# Fitting a nanobody to an EthD family reductase

How does a binder cover a surface that is part oil and part charge? This site on an EthD family reductase from Pseudomonadota sets leucines, isoleucines and a tryptophan among glutamates, an aspartate and an arginine. Nonpolar groups gain by leaving water, while charged groups resist burial unless they find a partner.

The target sequence: MIKITFCLTRLPHLSREAFQTYWRETHAPLVAARAELLKIRRYVQSHTLPDEAFAGLAASRAGPPAYDGVAELWWDRIEDLGSDDPAARRAGLELLEDERNFIDLAKSPIFLVEEHEIVRR

The starting nanobody (VHH): QVQLVESGGALVQPGGSLRLSCAASGFAFKYALMRWYRQAPGKEREWVAGITARDSSTSYEDSVEGRFTISRDDARNTVYLQMNSLKPEDTAVYYCAAIIFLWYLGRETYWGQGTQVTVSS

The two are predicted to dock like this:
Amino acid sequence: MIKITFCLTRLPHLSREAFQTYWRETHAPLVAARAELLKIRRYVQSHTLPDEAFAGLAASRAGPPAYDGVAELWWDRIEDLGSDDPAARRAGLELLEDERNFIDLAKSPIFLVEEHEIVRR
Amino acid sequence: QVQLVESGGALVQPGGSLRLSCAASGFAFKYALMRWYRQAPGKEREWVAGITARDSSTSYEDSVEGRFTISRDDARNTVYLQMNSLKPEDTAVYYCAAIIFLWYLGRETYWGQGTQVTVSS
Repeated sequence: MIKITFCLTRLPHLSREAFQTYWRETHAPLVAARAELLKIRRYVQSHTLPDEAFAGLAASRAGPPAYDGVAELWWDRIEDLGSDDPAARRAGLELLEDERNFIDLAKSPIFLVEEHEIVRR
Repeated sequence: QVQLVESGGALVQPGGSLRLSCAASGFAFKYALMRWYRQAPGKEREWVAGITARDSSTSYEDSVEGRFTISRDDARNTVYLQMNSLKPEDTAVYYCAAIIFLWYLGRETYWGQGTQVTVSS
């Protein structure tokens, strides 16, 4: 399994609520409809809670502001992350174009990760 | 800059052996799919062998299976092709290729310059 982690910053004109609503109700169905063609095995949206819900936690580390959400996507193999199939390429470009409707891409890190399960209970 | 440099090509008699090497730089070698291709005079370049990232699963073109072995050394950023029981029909320029997966943008293939293998009595 290979995973993409995508840390999302909303466009400046959106509230966090409007960003998360678009993400869940408009963007997510577009991903789901294309998941088989793009070979996505799992797609998880982590929606950042209101800042009040974790203010003490965040303050204890004096870190940067939270992202508005985190997307995580899994594939079986790294080879599934790209295709020469024109339909798969078109599907991916359509998702990227929809991201521009609600995500500030320049402020939203995206990267590959390797998971290491340290504790399993 | 992605660079792939093949070496080890030589003139050898039928039944002989050669080991080709491909030294890689300018990309995350551990996470790339590596392949060997060959091109005989007047023919199209054909796939010979491949080795996946991470789990190092190997695959071979039918005519070389059992005679050729692909391997990788991620610490040295090098992929190898051990060629045994060489035949005149194995005469070709052998190319190393690295395939990098770009998700929505598909995949990109980088090529070495090739190394000549000649099997002749």

All structures and binding effects described here are computed predictions, and none has been measured. Numbering runs sequentially along each chain and follows no antibody scheme. Each step makes replacements in the running best, initially the starting nanobody.

## F101K + G106Q

Binder F101, in CDR3, lies against target I78, E79, L81 and G82, while binder G106 grazes target L81, G82, S83 and R89. What happens with lysine and glutamine in their places?

The variant scores below the start and yields no reliable pose. Lysine may cover the nonpolar patch poorly, but either replacement could be responsible.

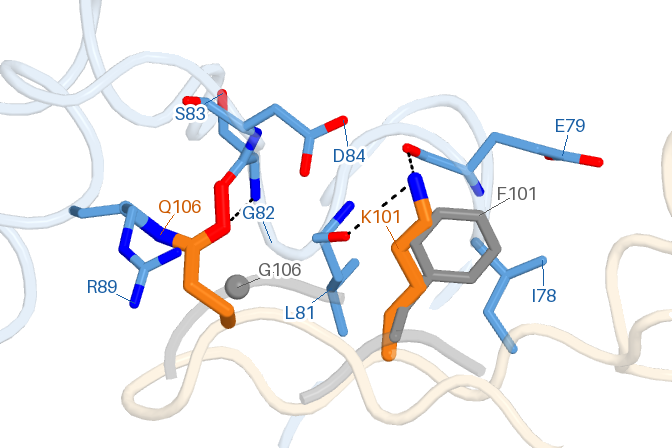
F101K + G106Q near target I78, E79, L81 and R89, with old side chains gray, new ones orange and target residues blue. Only one of the repeated predictions is pictured each time, with dashes for its possible hydrogen bonds; only those that persist from model to model count as bonds in the text.

## Y104Q + G106L

In CDR3, Y104 rests on target G92, L95, L96 and E99 and hydrogen-bonds to E99. Can glutamine serve there, with leucine replacing the binder's lightly engaged G106?

This pair also scores below the start, and its placement is uncertain. Lost ring packing and crowding at the glycine are both plausible causes.

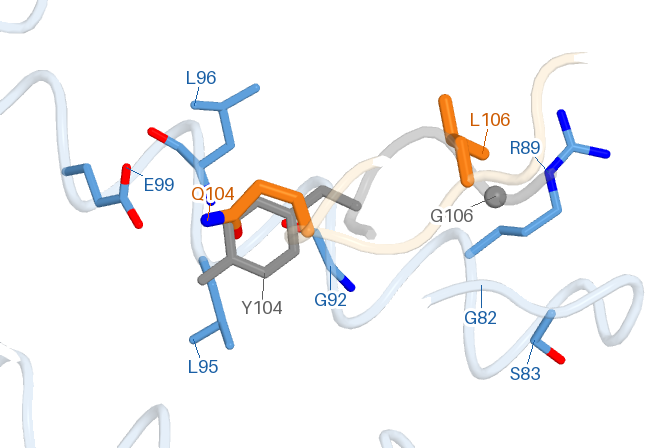
Y104Q + G106L beside target R89, G92, L95, L96 and E99.

## F101T + G106Q

Suppose threonine replaces binder F101, beside target I78 and L81, and glutamine replaces binder G106, near target S83. How does that compare?

It scores below the start, again without a dependable pose. Every pair so far removes G106, so the loop may need glycine's smallness or flexibility, but every pair also removes an aromatic ring.

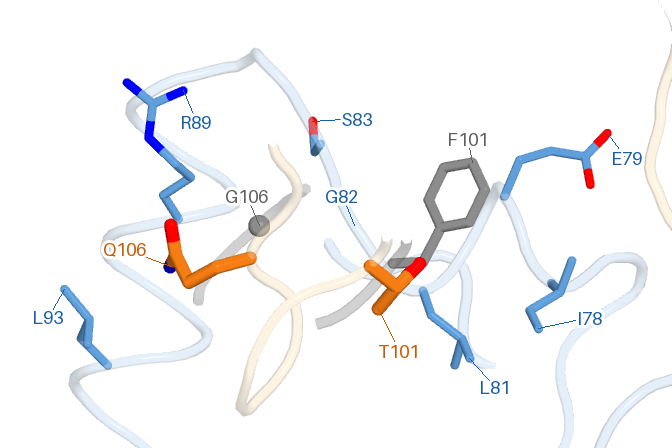
F101T + G106Q with target I78, E79, L81, S83 and R89.

## L33N + W103L

L33 in CDR1 only brushes target E79. W103 in CDR3 contacts target I4, L73, W75 and I110 and shares a backbone hydrogen bond with target L81. What follows from asparagine at 33 and leucine at 103?

The variant scores above the start and becomes the running best. N33 packs against and hydrogen-bonds to target E79, while L103 keeps target I4 and W75. Binder K30 gains a salt bridge to target E114, and binder Y31 and Y104 reach target I2 and L38, respectively. Binder R54 lets go of E114, and F101 of L81. Closer contact with E79 or an easier fit for CDR3 could explain the gain.

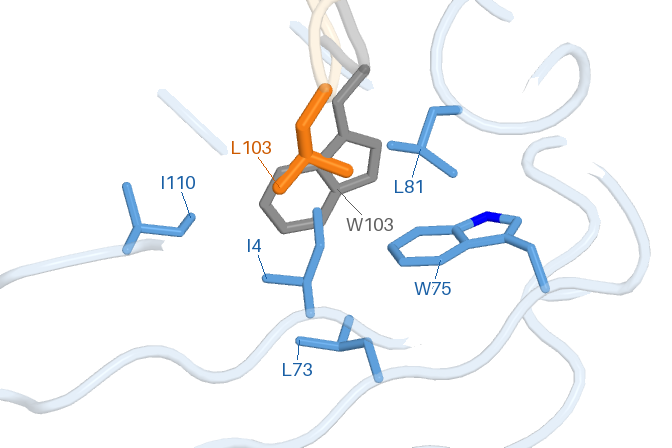
W103L among target I4, L73, W75, L81 and I110.

## S57Y + Y104W

S57 in CDR2 has no lasting target contact. Binder Y104 now sits against target L38, G92, L95 and L96, its backbone hydrogen-bonded to that of L81. What do larger side chains at both positions bring?

They score far below the running best. With no trustworthy pose, contacts cannot explain the drop or separate the replacements.

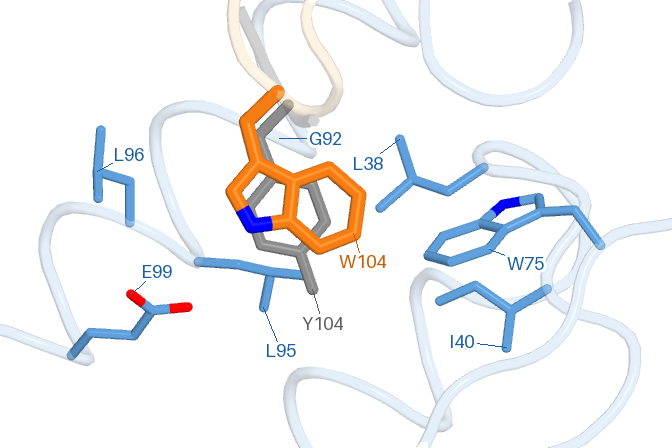
Y104W near target L38, W75, L95, L96 and E99.

## R54G

R54 in CDR2 now only skims target M1. Does it matter if glycine takes its place?

It does: R54G scores above the running best and is carried forward. G54 makes no steady contact, so the contacts offer no explanation. Perhaps the loop benefits from added flexibility or from shedding a long, unpaired charged group.

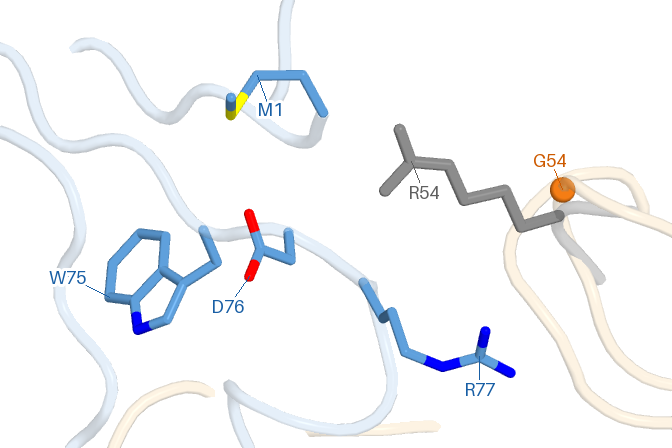
R54G near target M1, W75, D76 and R77.

## F101S + L102Q

Binder F101 covers target I78, E79 and G82, and its CDR3 neighbor L102 lightly touches target L81 and G82. What if both become polar?

The result scores far below the running best. S101 contacts target E79 and hydrogen-bonds to its backbone but no longer packs against I78, while Q102 stays peripheral. Binder Y31 and N33 also lose packing. The new hydrogen bonding seems a poor trade for nonpolar contact.

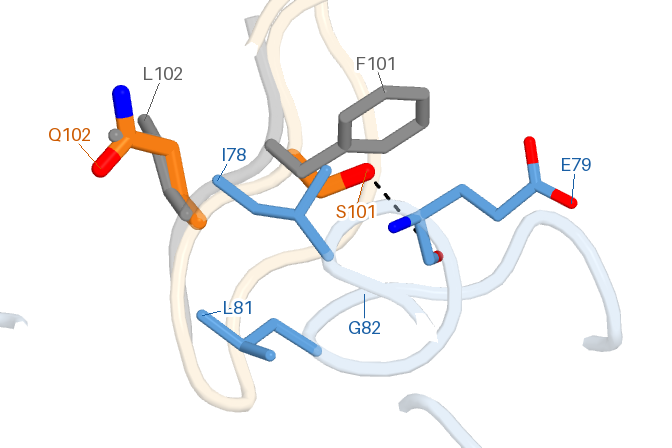
F101S + L102Q beside target I78, E79, L81 and G82.

## Y104W

Binder Y104 nestles among target L38, G92, L95 and L96. How does tryptophan fare as the only replacement?

It scores below the running best. Yet W104 keeps those neighbors, adds target L73 and W75, and hydrogen-bonds to E99. The backbone bond to target L81 passes from binder position 104 to L103. The larger ring may shift the loop unfavorably, though the contacts alone do not explain the result.

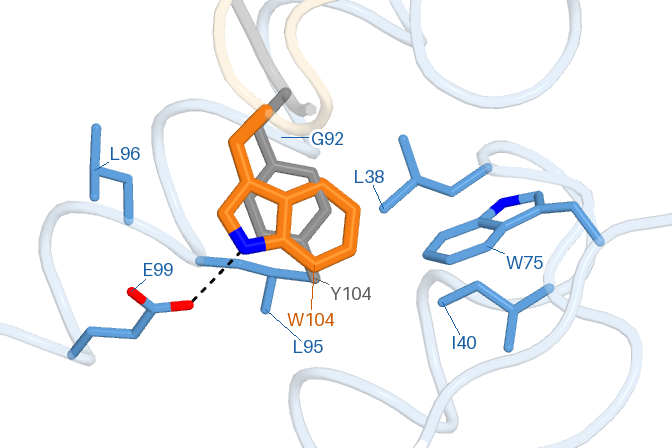
Y104W surrounded by target L38, I40, W75, L95 and E99.

## N33S + Y104W

Binder N33 both packs against and hydrogen-bonds to target E79. Does serine there change the picture when tryptophan replaces binder Y104 among the target's leucines?

The pair scores below the running best. S33 keeps the hydrogen bond without the packing, and W104 repeats its contacts from the previous step. CDR2 gains contact with target I78 and E79, but binder K30 and Y31 lose their polar links to target E114, suggesting a shift at CDR1's expense.

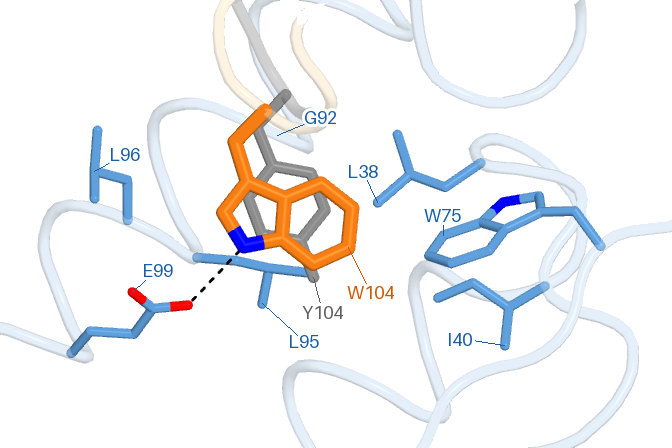
Y104W with target L38, W75, G92, L96 and E99.

## N33F + L102I

Now phenylalanine replaces binder N33, the hydrogen-bond partner of target E79, and isoleucine replaces binder L102, which grazes target L81 and G82. Which way does this step go?

It scores above the running best and takes over that role. F33 lies against E79 without a hydrogen bond, I102 remains a light contact, and binder F101 and R107 lose interactions with target G82. The ring may suit the carbon stretch of the glutamate, or branched isoleucine may steady CDR3. Neither can be credited alone.

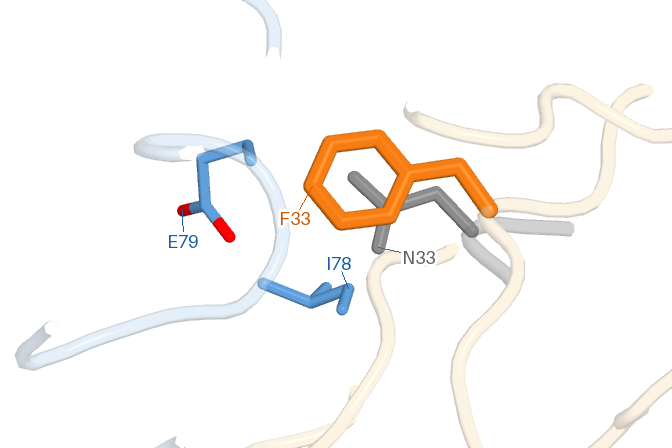
N33F next to target I78 and E79.

## Y104Q + G106E

Binder Y104 contacts target L38, G92, L95 and L96, and binder G106 skims target G82, S83 and R89. What about glutamine at 104, with a glutamate at 106 near that arginine?

This variant scores far below the running best and cannot be placed reliably. Any attraction to R89 presumably fails to offset losing the ring, the glycine or both.

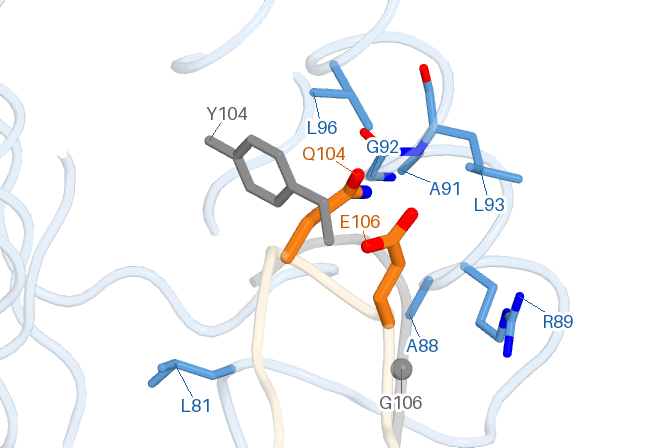
Y104Q + G106E laid onto the earlier design's pose, near target L81, R89, G92 and L96.

## F101A

Binder F101 now packs against just I78 and E79 of the target. How much changes if it is trimmed to alanine?

A great deal: F101A scores far below the running best. A101 touches target E79 and L81 but loses I78. Binder R107 gains hydrogen bonds to the target backbone while losing its salt bridge to D84, and binder Y31 loses its packing on target I2 and its hydrogen bond to E114. The ring probably helps position the wider interface.

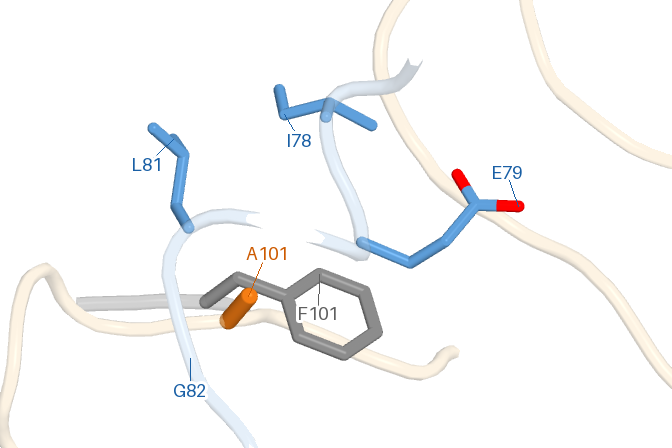
F101A beside target I78, E79, L81 and G82.

## L105G

L105 in CDR3 leans on target L96 and makes a backbone hydrogen bond to target R89. Is the backbone alone enough?

Glycine scores far below the running best, leaving no convincing pose. The leucine likely supplies useful packing and restrains the loop so that its backbone can meet R89.

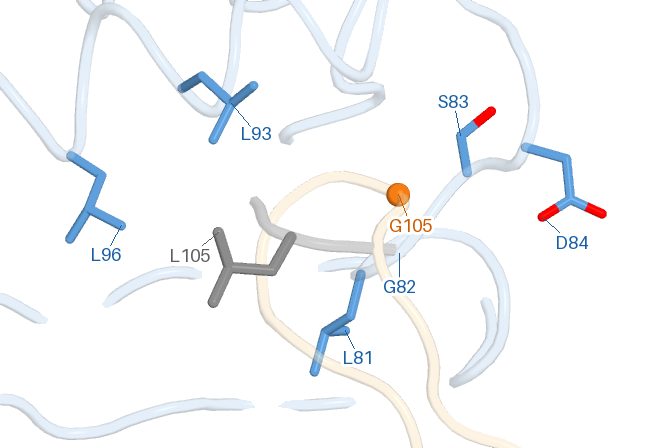
L105G laid onto the earlier design's pose, with target L81, D84, L93 and L96.

## Y104R

Binder Y104 lies among target L38, L95 and L96, with the target's acidic E99 nearby. How does arginine suit that setting?

It scores far below the running best, with no well-defined pose. Burying a charge among leucines probably costs more than pairing with E99 could return.

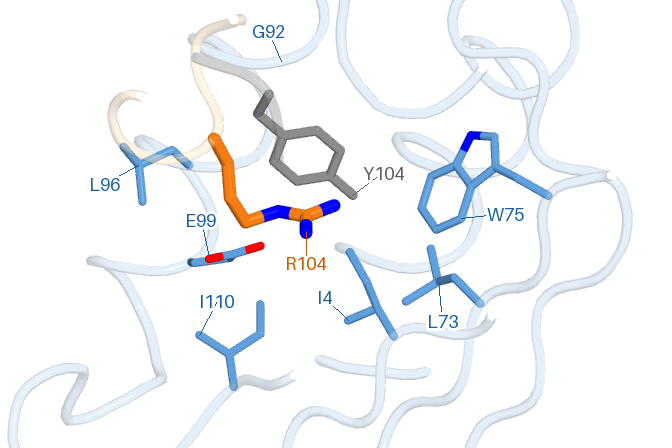
Y104R near target W75, G92, L96 and E99.

## F33L + I102L

Binder F33 rests on target E79, and binder I102 brushes target L81 and G82. What happens when both return to their starting leucines?

Together they score far below the running best. L33 scarcely reaches E79, and L102 only grazes L81. Although CDR3 gains contacts around L81, binder Y31 loses packing on target I2 and I78 and its hydrogen bond to E114. The F33 and I102 pair may therefore help seat CDR1.

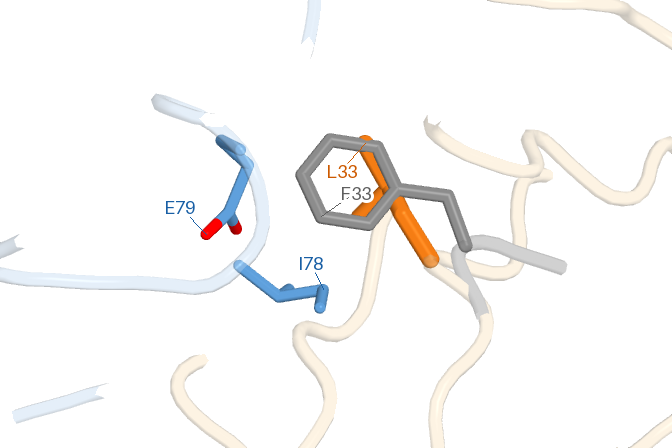
F33L beside target I78 and E79.

## F101Y + Y104W

Binder F101 meets target I78 and E79, while binder Y104 occupies the target's leucine patch. Can each be exchanged for another aromatic residue?

The exchange scores far below the running best. Y101 keeps its neighbors and adds target G82. W104 adds target I40, L73 and W75 and a hydrogen bond to E99, but lacks the backbone bond to L81. Tryptophan likely contributes, given its earlier result alone, but the contacts do not explain so large a drop.

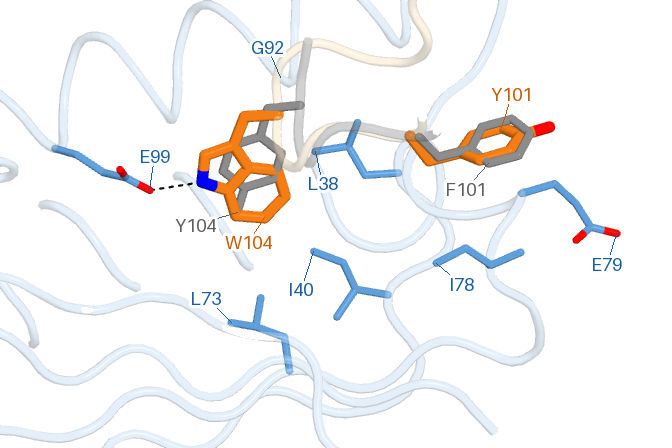
F101Y + Y104W among target L38, I40, L73, I78, E79 and E99.

## L103T

Binder L103 fits against I4 and W75 on the target's strands. Leucine has already replaced tryptophan here, so what does the still smaller threonine do?

L103T scores far below the running best and gives no dependable pose. Threonine is probably too short and polar for this hydrophobic surface.

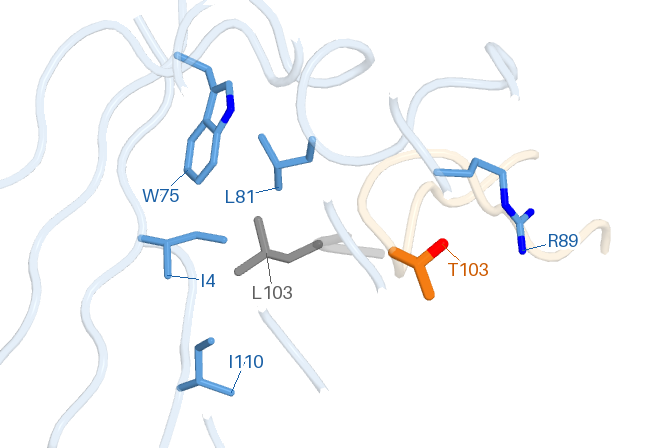
L103T laid onto the earlier design's pose, near target I4, W75, L81 and I110.

## Y104I

Binder Y104 packs against nonpolar target L38, G92, L95 and L96. How does a purely aliphatic side chain compare?

Isoleucine scores far below the running best, and its pose is unresolved. Hydrophobicity alone seems insufficient, and tyrosine's reach and flat shape probably matter.

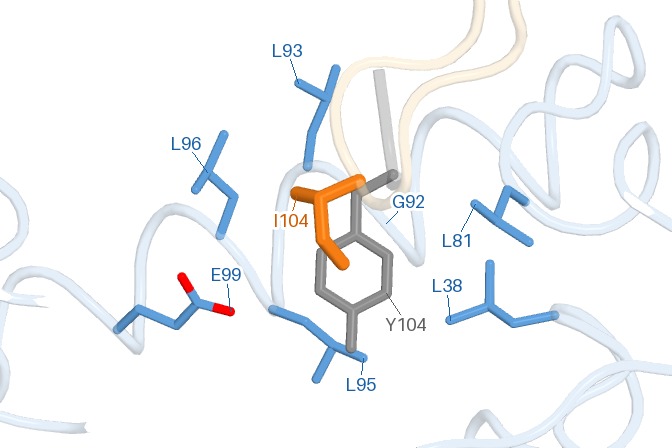
Y104I laid onto the earlier design's pose, with target L38, G92, L95 and L96.

## L33F + R54G + L102I + W103L

The overall best is the design reached at N33F + L102I, which also carries W103L and R54G. It scores far above the start, and its interface is predicted with moderate confidence.

Its sequence: QVQLVESGGALVQPGGSLRLSCAASGFAFKYAFMRWYRQAPGKEREWVAGITAGDSSTSYEDSVEGRFTISRDDARNTVYLQMNSLKPEDTAVYYCAAIIFILYLGRETYWGQGTQVTVSS

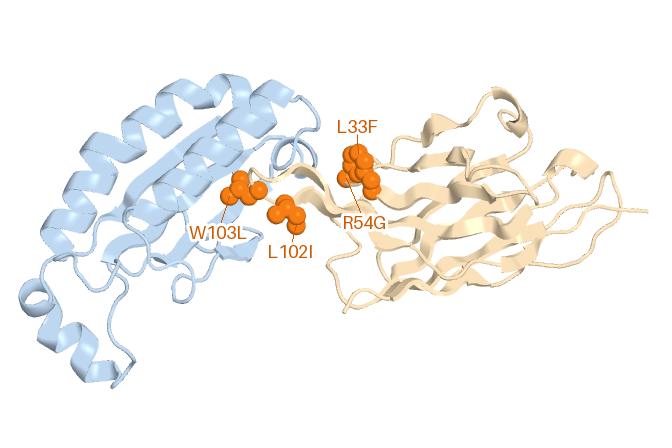
The whole final complex, with the target pale blue, the binder pale orange and side chains that differ from the start as orange spheres.

So what does this target want from a binder? The predictions favor a hydrophobic CDR3 with particular shapes: phenylalanine at 101 against target I78 and E79, leucine at 103 against target I4 and W75, tyrosine at 104 among target L38, G92, L95 and L96, and leucine at 105 on target L96. The loop's backbone hydrogen-bonds to target L81 and R89.

Around that core, the modelled interface pairs binder K30 with target E114 and binder R107 with target D84, while binder Y31 spans target I2, I78 and E114. The predictions also favor binder F33 and I102 as a pair, and glycine over arginine at 54. Keeping binder G106 is prudent, although it is never replaced alone.

They disfavor shrinking binder positions 101, 103 or 105, and making 104 charged, aliphatic or bulkier. Tryptophan at 104 touches more of the target and still scores below tyrosine, so extra contact alone is no guide to better predicted binding.